# Tuning an antibody against a bacterial protein

The target, annotated as dihydroorotate dehydrogenase from Gammaproteobacteria and possibly one domain of it: MELSVTTTMQIILCNCPDEQIAEQIARQLLSMQQAACINILPGVRSIYRWQGQIETSVEVAMLIKAPVAQFDAISQTICRLHPYTVPEIIAVPVTQGFLPYLHWVNEECLPNE

The starting antibody Fv: VH: QVQLQESGPGLVKPSETLSLTCTVSGFDIKYSKVHWVRQAPGKGLEWLGVIYAYGFKEYNTPFTSRLTISVDTSKNQFSLKLSSVTAADTAVYYCARAEDNPLAHWGQGTLVTVSS VL: EIVLTQSPDFQSVTPKEKVTITCRASQSVWNSLHWYQQKPDQSPKLLIKHASELVSGIPSRFSGSGSGTDFTLTINSLEAEDAATYYCQQQYSNPDTFGQGTKLEIK

This is the structural model for those sequences.
Amino acid sequence: MELSVTTTMQIILCNCPDEQIAEQIARQLLSMQQAACINILPGVRSIYRWQGQIETSVEVAMLIKAPVAQFDAISQTICRLHPYTVPEIIAVPVTQGFLPYLHWVNEECLPNE
Amino acid sequence: QVQLQESGPGLVKPSETLSLTCTVSGFDIKYSKVHWVRQAPGKGLEWLGVIYAYGFKEYNTPFTSRLTISVDTSKNQFSLKLSSVTAADTAVYYCARAEDNPLAHWGQGTLVTVSS
Amino acid sequence: EIVLTQSPDFQSVTPKEKVTITCRASQSVWNSLHWYQQKPDQSPKLLIKHASELVSGIPSRFSGSGSGTDFTLTINSLEAEDAATYYCQQQYSNPDTFGQGTKLEIK
């Protein structure tokens, strides 16, 4: 399949308590070539149940563009840097994309030559 | 109050497996990040690994072939097994609970001596 | 792995003096650097988190500063009870690593 690259890309969603944590994680993911691009979205209001209580918090969302094969490595990097005991790390598959962009994502996550 | 207590045999023979438990109270073991750190007598601190909530783990690379960290939520216990020990594994072993990320709560430590 | 080099290894100090301990990382750890105090026959105790944040319950004479590769722990008016070994730790990259330690003794 000439489009197998497009079926191997994902967007990983991860919420952080603040922008400093999100930026720290994003820069580590880029430096380790685990992801090509991270969007950081402030002003997320989260409402959830935790230890029997409904809680509300303001968070920062990350949209992480990466090859599917990088999920476990990205998860380890996030867990190391993320302050939460159960950080949100979930992925959605990219079903279509502009081919030059998808190509760039895969190239940025290749091991150094 | 957050408490951690290491326990296990004080003496282990070379080539055998070191087994330790860390019994905890004052926090929900299912939603915890717990580290294992050791300190050889008169030496500095060496990180061994971490177990995250629901059992996700990360090990210090040199130990990956010998080290197993686990959790038993029904017993409020974390466990460490280190196989094929040598005299170099003689140390005080600590379990420590992370708060945020740094190691905020430490057990008192247990000395394990590897000797014939 | 990221090497943390502390300076000095040992210092004999007089009470009420200002003490400065440095920790240098072999590569940037951002603010993922923490300071611990360990008294003889005791477990380490967290003093400073994220380079500069004083932990609740730690005396205000302790402070931390720095980011990236160069970090400092300061004790502004040393008390006799501060005789201990001090360690920095980074958690930016696997494995967690500790500095070699700085031992402070009272003259």

Let's begin with the site, two helical stretches and an adjoining loop. Target Arg80 formed salt bridges with heavy Glu58 and light Asp96. Heavy Lys33 hydrogen-bonded to the loop's backbone, while light Trp30 and Tyr92 rested against the helix around target Gln24.

Antibody residues are marked heavy or light and numbered sequentially along each chain. All structures and binding effects here were computed, and would need experiments to confirm them.

## 1. Heavy Y31W and S32Y, light D96Y

Following these three swaps, the antibody was predicted to bind far less tightly than the start. Heavy Tyr31 had touched target Trp50, heavy Ser32 had lacked a steady partner, and light Asp96 had paired with target Arg80. The variant could not be placed reliably. Losing that salt bridge may have hurt, but so may the added bulk.

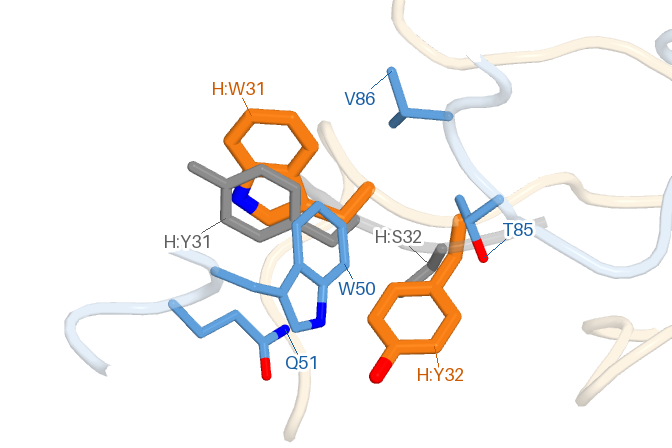
Heavy Y31W and S32Y near target Trp50, Gln51, Thr85 and Val86, with old side chains gray, new ones orange and target residues blue. Each close-up shows one of several predicted models, with close polar atoms joined by dashes; the text follows the consensus of the predictions, so the two can differ.

## 2. Light S93D

With light S93D in place, modelled binding was about the same as for the running best, still the start. In CDR-L3, serine had grazed target Gln28 and Arg80. Aspartate grazed those and Met32 without forming a salt bridge, and was not kept.

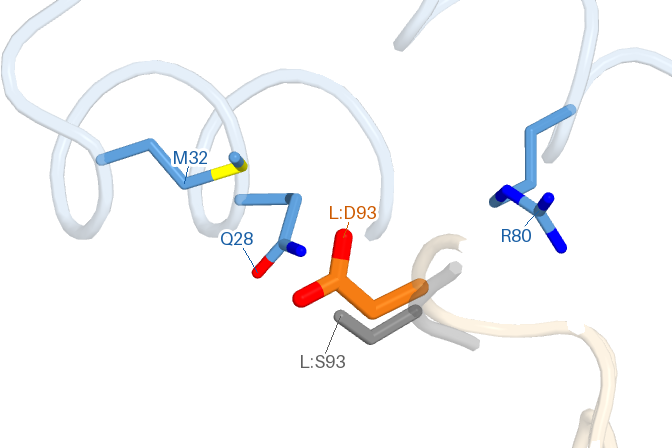
Light S93D beside target Gln28, Met32 and Arg80.

## 3. Light N31T

Think of light N31T as neutral for predicted binding. The CDR-L1 asparagine had brushed target Gln20 and Gln24, whereas threonine made no lasting contact. Those faint touches apparently mattered little, and the running best stood.

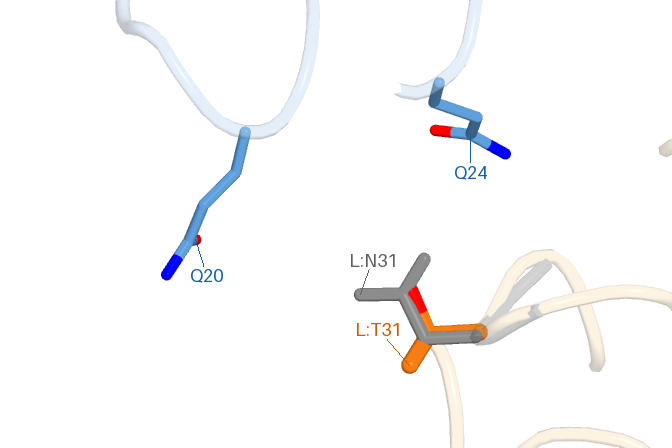
Light N31T beside target Gln20 and Gln24.

## 4. Heavy D28K, A53L and D100Y

This triple variant was computed to be a far worse binder than the running best. Heavy Asp28 had skimmed target Gln51, heavy Ala53 target Thr85 and Val86, and heavy Asp100 target Pro83. No dependable arrangement emerged afterward. Crowding or altered charge could have been responsible, but we cannot single out one swap.

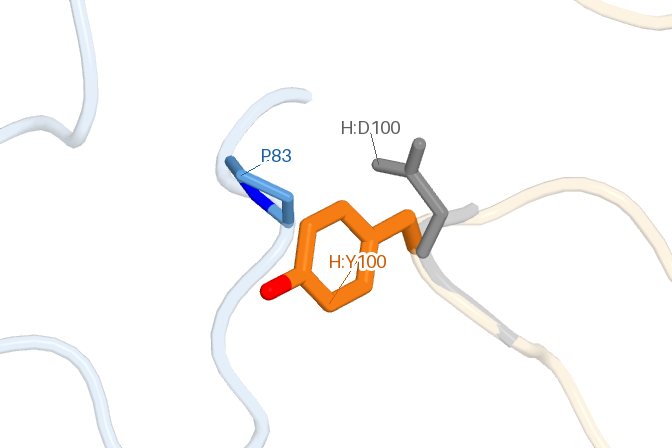
Heavy D100Y near target Pro83, with the variant laid onto the earlier design's pose.

## 5. Light N94H

Following light N94H, the antibody was expected to bind less tightly. Asparagine had sat in CDR-L3, just within reach of target Arg80. Perhaps the larger ring fitted poorly there, though the variant's placement was too uncertain to tell. Asparagine stayed.

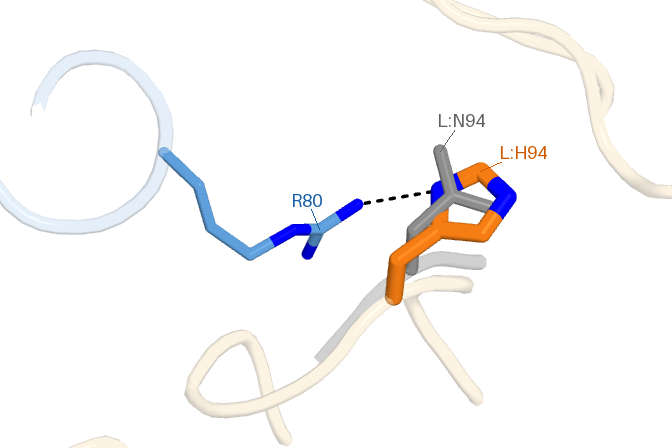
Light N94H beside target Arg80.

## 6. Heavy D100E, light Q91H and S93D

With these three swaps in place, predicted binding was stronger than for the running best. In CDR-H3, the longer heavy Glu100 settled against target Pro83, which aspartate had only skimmed. Light His91 kept glutamine's backbone hydrogen bond to target Arg80, and added packing and hydrogen bonds to that residue's side chain and backbone. Light Asp93 now bonded to target Gln28.

Elsewhere, heavy Lys33 reached the backbone of target Cys79 and heavy Tyr52 met target Arg80, while light Ser32 lost its bond to target Gln24. Light S93D alone had been neutral, suggesting that the gain needed at least one of its companions. All three were carried forward.

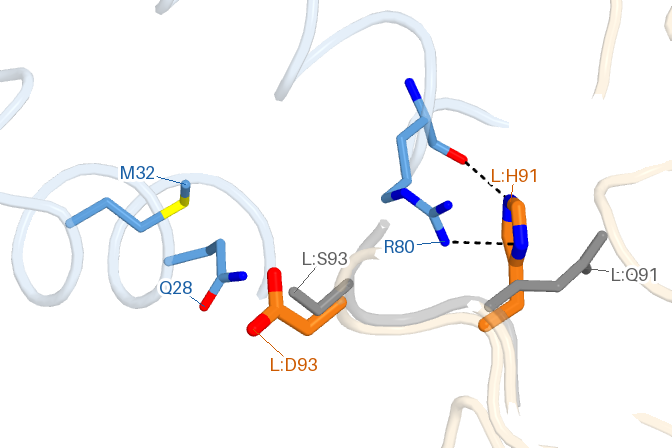
Light Q91H and S93D near target Gln28, Met32 and Arg80.

## 7. Heavy Y52I

Think of heavy Y52I as an even trade in modelled binding. The CDR-H2 tyrosine had lain against target Cys79 and Arg80, while isoleucine leaned on target Thr85. Heavy Glu58 gained packing on that arginine and heavy Lys57 a backbone bond to target Gln76, possibly compensating. Tyrosine was retained.

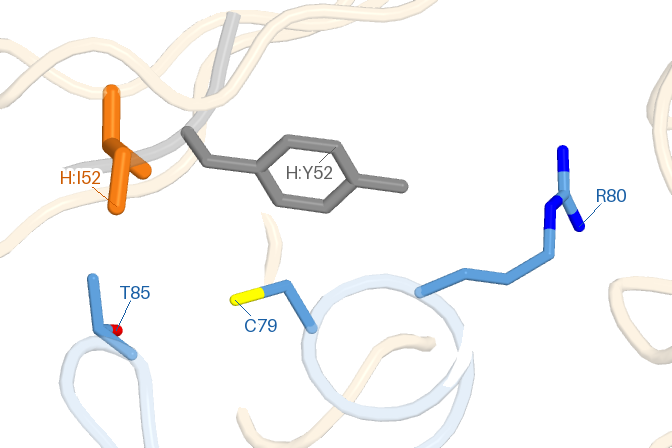
Heavy Y52I among target Cys79, Arg80 and Thr85.

## 8. Heavy G55R

The heavy G55R variant was predicted to be a better binder than the running best. Glycine had offered no steady contact from CDR-H2, but arginine's long, positive side chain formed a salt bridge with target Asp72, a plausible contributor. Other contacts shifted too: the backbone of heavy Lys57 bonded to target Gln76, while heavy Tyr54 left target Val86. This became the running best.

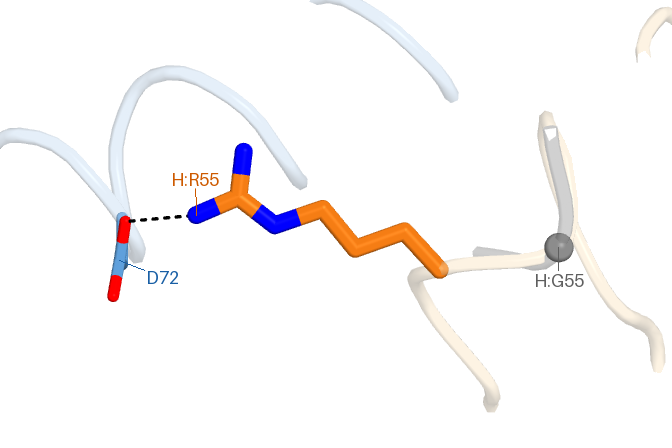
Heavy G55R beside target Asp72.

## 9. Heavy R55E

Following heavy R55E, the antibody was computed to bind less tightly. The bridge to target Asp72 vanished, and glutamate found no partner, perhaps because like charges repel. Heavy Tyr54 regained target Val86, but heavy Tyr52 and Phe56 lost packing on the helix. Arginine stayed.

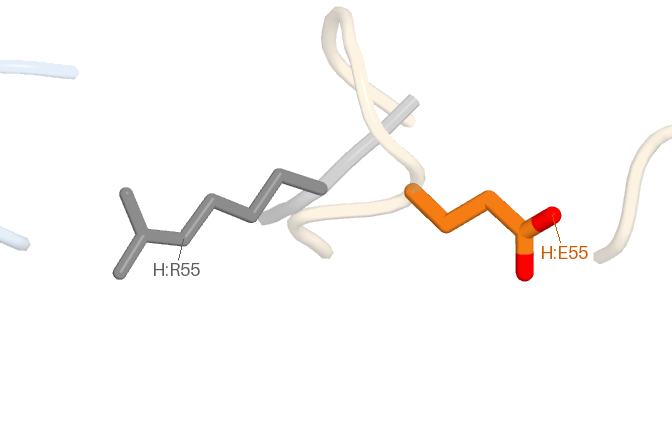
Heavy R55E, with the old binder laid onto the new pose and no target residue close enough to draw.

## 10. Light W30Y

With light W30Y in place, expected binding roughly matched the running best. In CDR-L1, tryptophan had covered target Glu23, Gln24 and Arg27, and tyrosine still covered the latter two. A smaller aromatic ring seemed sufficient, but was not adopted.

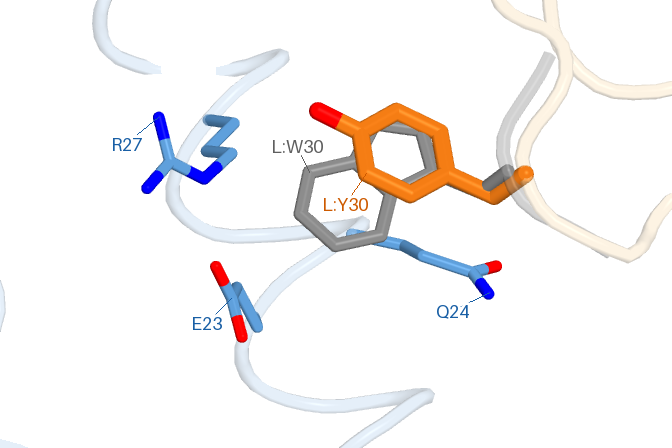
Light W30Y against target Glu23, Gln24 and Arg27.

## 11. Heavy A53N

Think of heavy A53N as an upgrade to predicted binding. Alanine had held no steady contact, whereas asparagine hydrogen-bonded to the backbone of target Thr85. An amide can satisfy exposed backbone as a methyl group cannot, which probably helped. Heavy Lys33 also regained the backbone of target Tyr84, amid some reshuffling of light-chain bonds. The swap joined the running best.

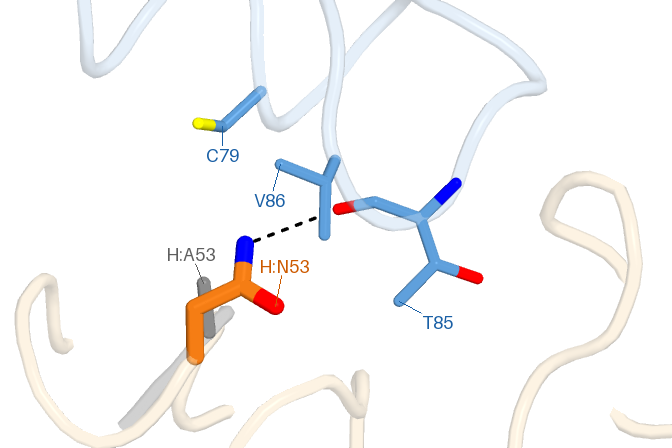
Heavy A53N near target Cys79, Thr85 and Val86.

## 12. Heavy Y31F

The heavy Y31F variant was modelled to be about as good a binder as the running best. Either ring in CDR-H1 rested on target Val86, so the hydroxyl appeared dispensable. Tyrosine remained.

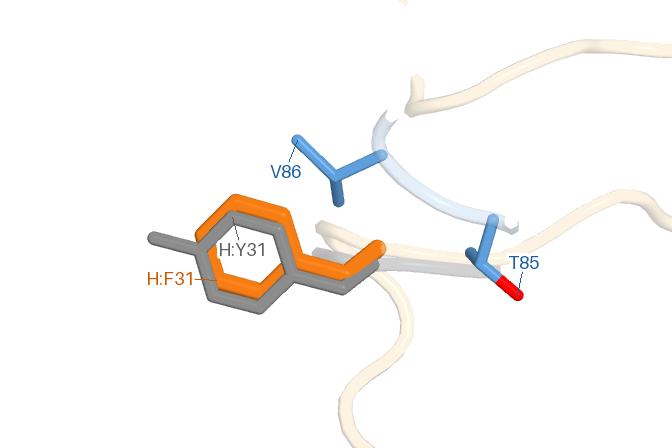
Heavy Y31F beside target Thr85 and Val86.

## 13. Heavy R55H

Following heavy R55H, the antibody was predicted to bind about as tightly as the running best. Yet histidine lost the salt bridge to target Asp72 and made no steady replacement. The contacts did not explain this tie, which cautions us against crediting arginine's earlier gain to the bridge alone. Arginine was kept.

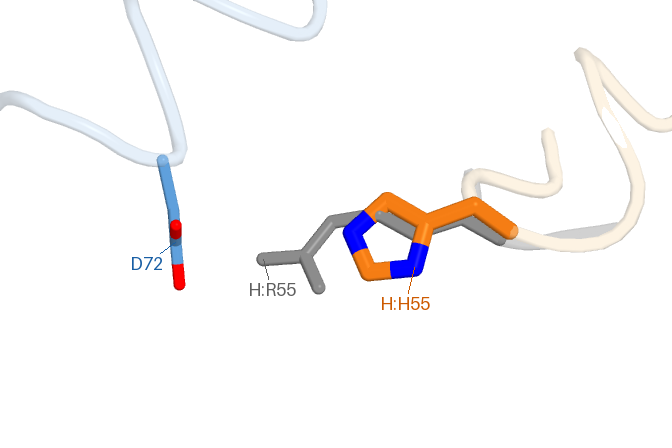
Heavy R55H beside target Asp72.

## 14. Heavy K33F and N101Y, light D96Y

With these three swaps in place, computed binding was far weaker than for the running best. Heavy Lys33 had bonded to the target backbone at Cys79, His82 and Tyr84, and heavy Asn101 at Leu81 and His82. Light Asp96 had bridged to target Arg80. No trustworthy pose emerged. Bulky rings probably could not replace this polar network, though their separate effects remained unknown.

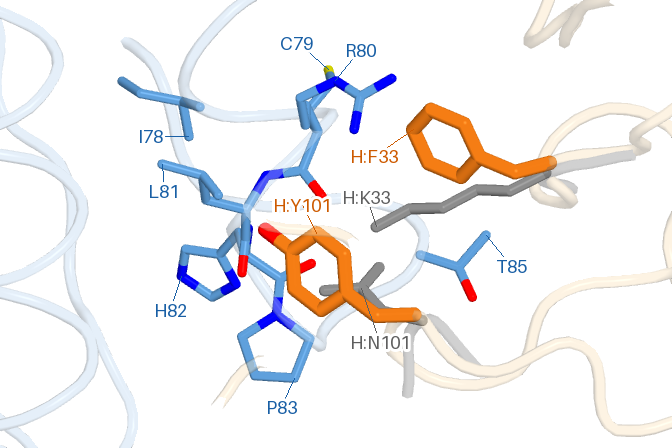
Heavy K33F and N101Y near target Cys79, Arg80, Leu81 and His82, with the variant laid onto the earlier design's pose.

## 15. Heavy Y54A

Think of heavy Y54A as a step up in expected binding. Neither residue held a steady target contact, but heavy Phe56 gained packing on target Asp72, and the backbone of light Tyr92 bonded to target Gln28. Removing an idle ring may have let CDR-H2 settle better. The swap was kept.

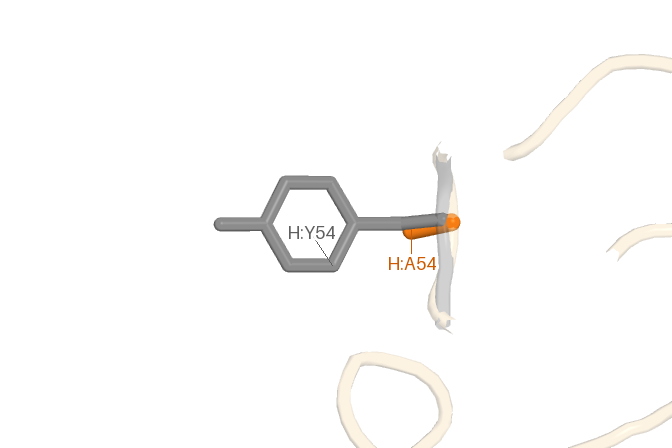
Heavy Y54A, with no target residue close enough to draw.

## What the predictions favored

The overall best combined heavy A53N, Y54A, G55R and D100E with light Q91H and S93D. It was predicted to bind far better than the start, with a confidently modelled interface.

Its sequence: VH: QVQLQESGPGLVKPSETLSLTCTVSGFDIKYSKVHWVRQAPGKGLEWLGVIYNARFKEYNTPFTSRLTISVDTSKNQFSLKLSSVTAADTAVYYCARAEENPLAHWGQGTLVTVSS VL: EIVLTQSPDFQSVTPKEKVTITCRASQSVWNSLHWYQQKPDQSPKLLIKHASELVSGIPSRFSGSGSGTDFTLTINSLEAEDAATYYCQQHYDNPDTFGQGTKLEIK

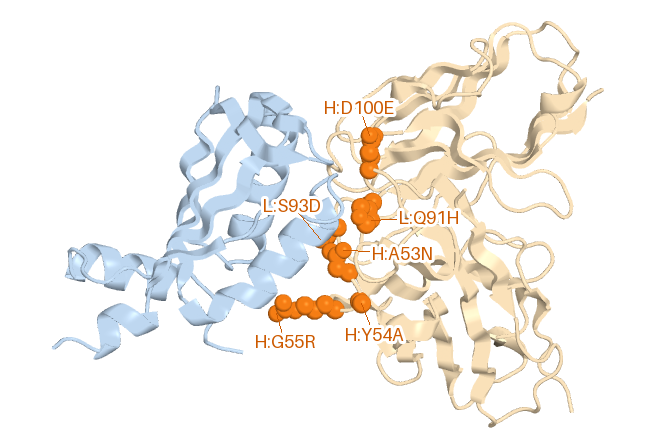
The final complex, with the target pale blue, the binder pale orange and side chains that differ from the start as orange spheres.

So what did this target want? The predictions favored surrounding target Arg80 with acids at heavy 58 and light 96, joined by histidine at light 91. They favored hydrogen-bonding side chains facing the target backbone from Cys79 to Thr85: lysine at heavy 33, and asparagine at heavy 53 and 101. Aromatic rings at heavy 31 and 56 and light 30 and 92 supplied packing, with a different ring tolerated at heavy 31 and light 30. Heavy 54 did better small, and heavy 55 suited arginine or histidine.

The predictions argued against glutamate at heavy 55, histidine at light 94, and several bulky swaps at once, particularly where these replaced polar partners of the target's Arg80 and loop backbone.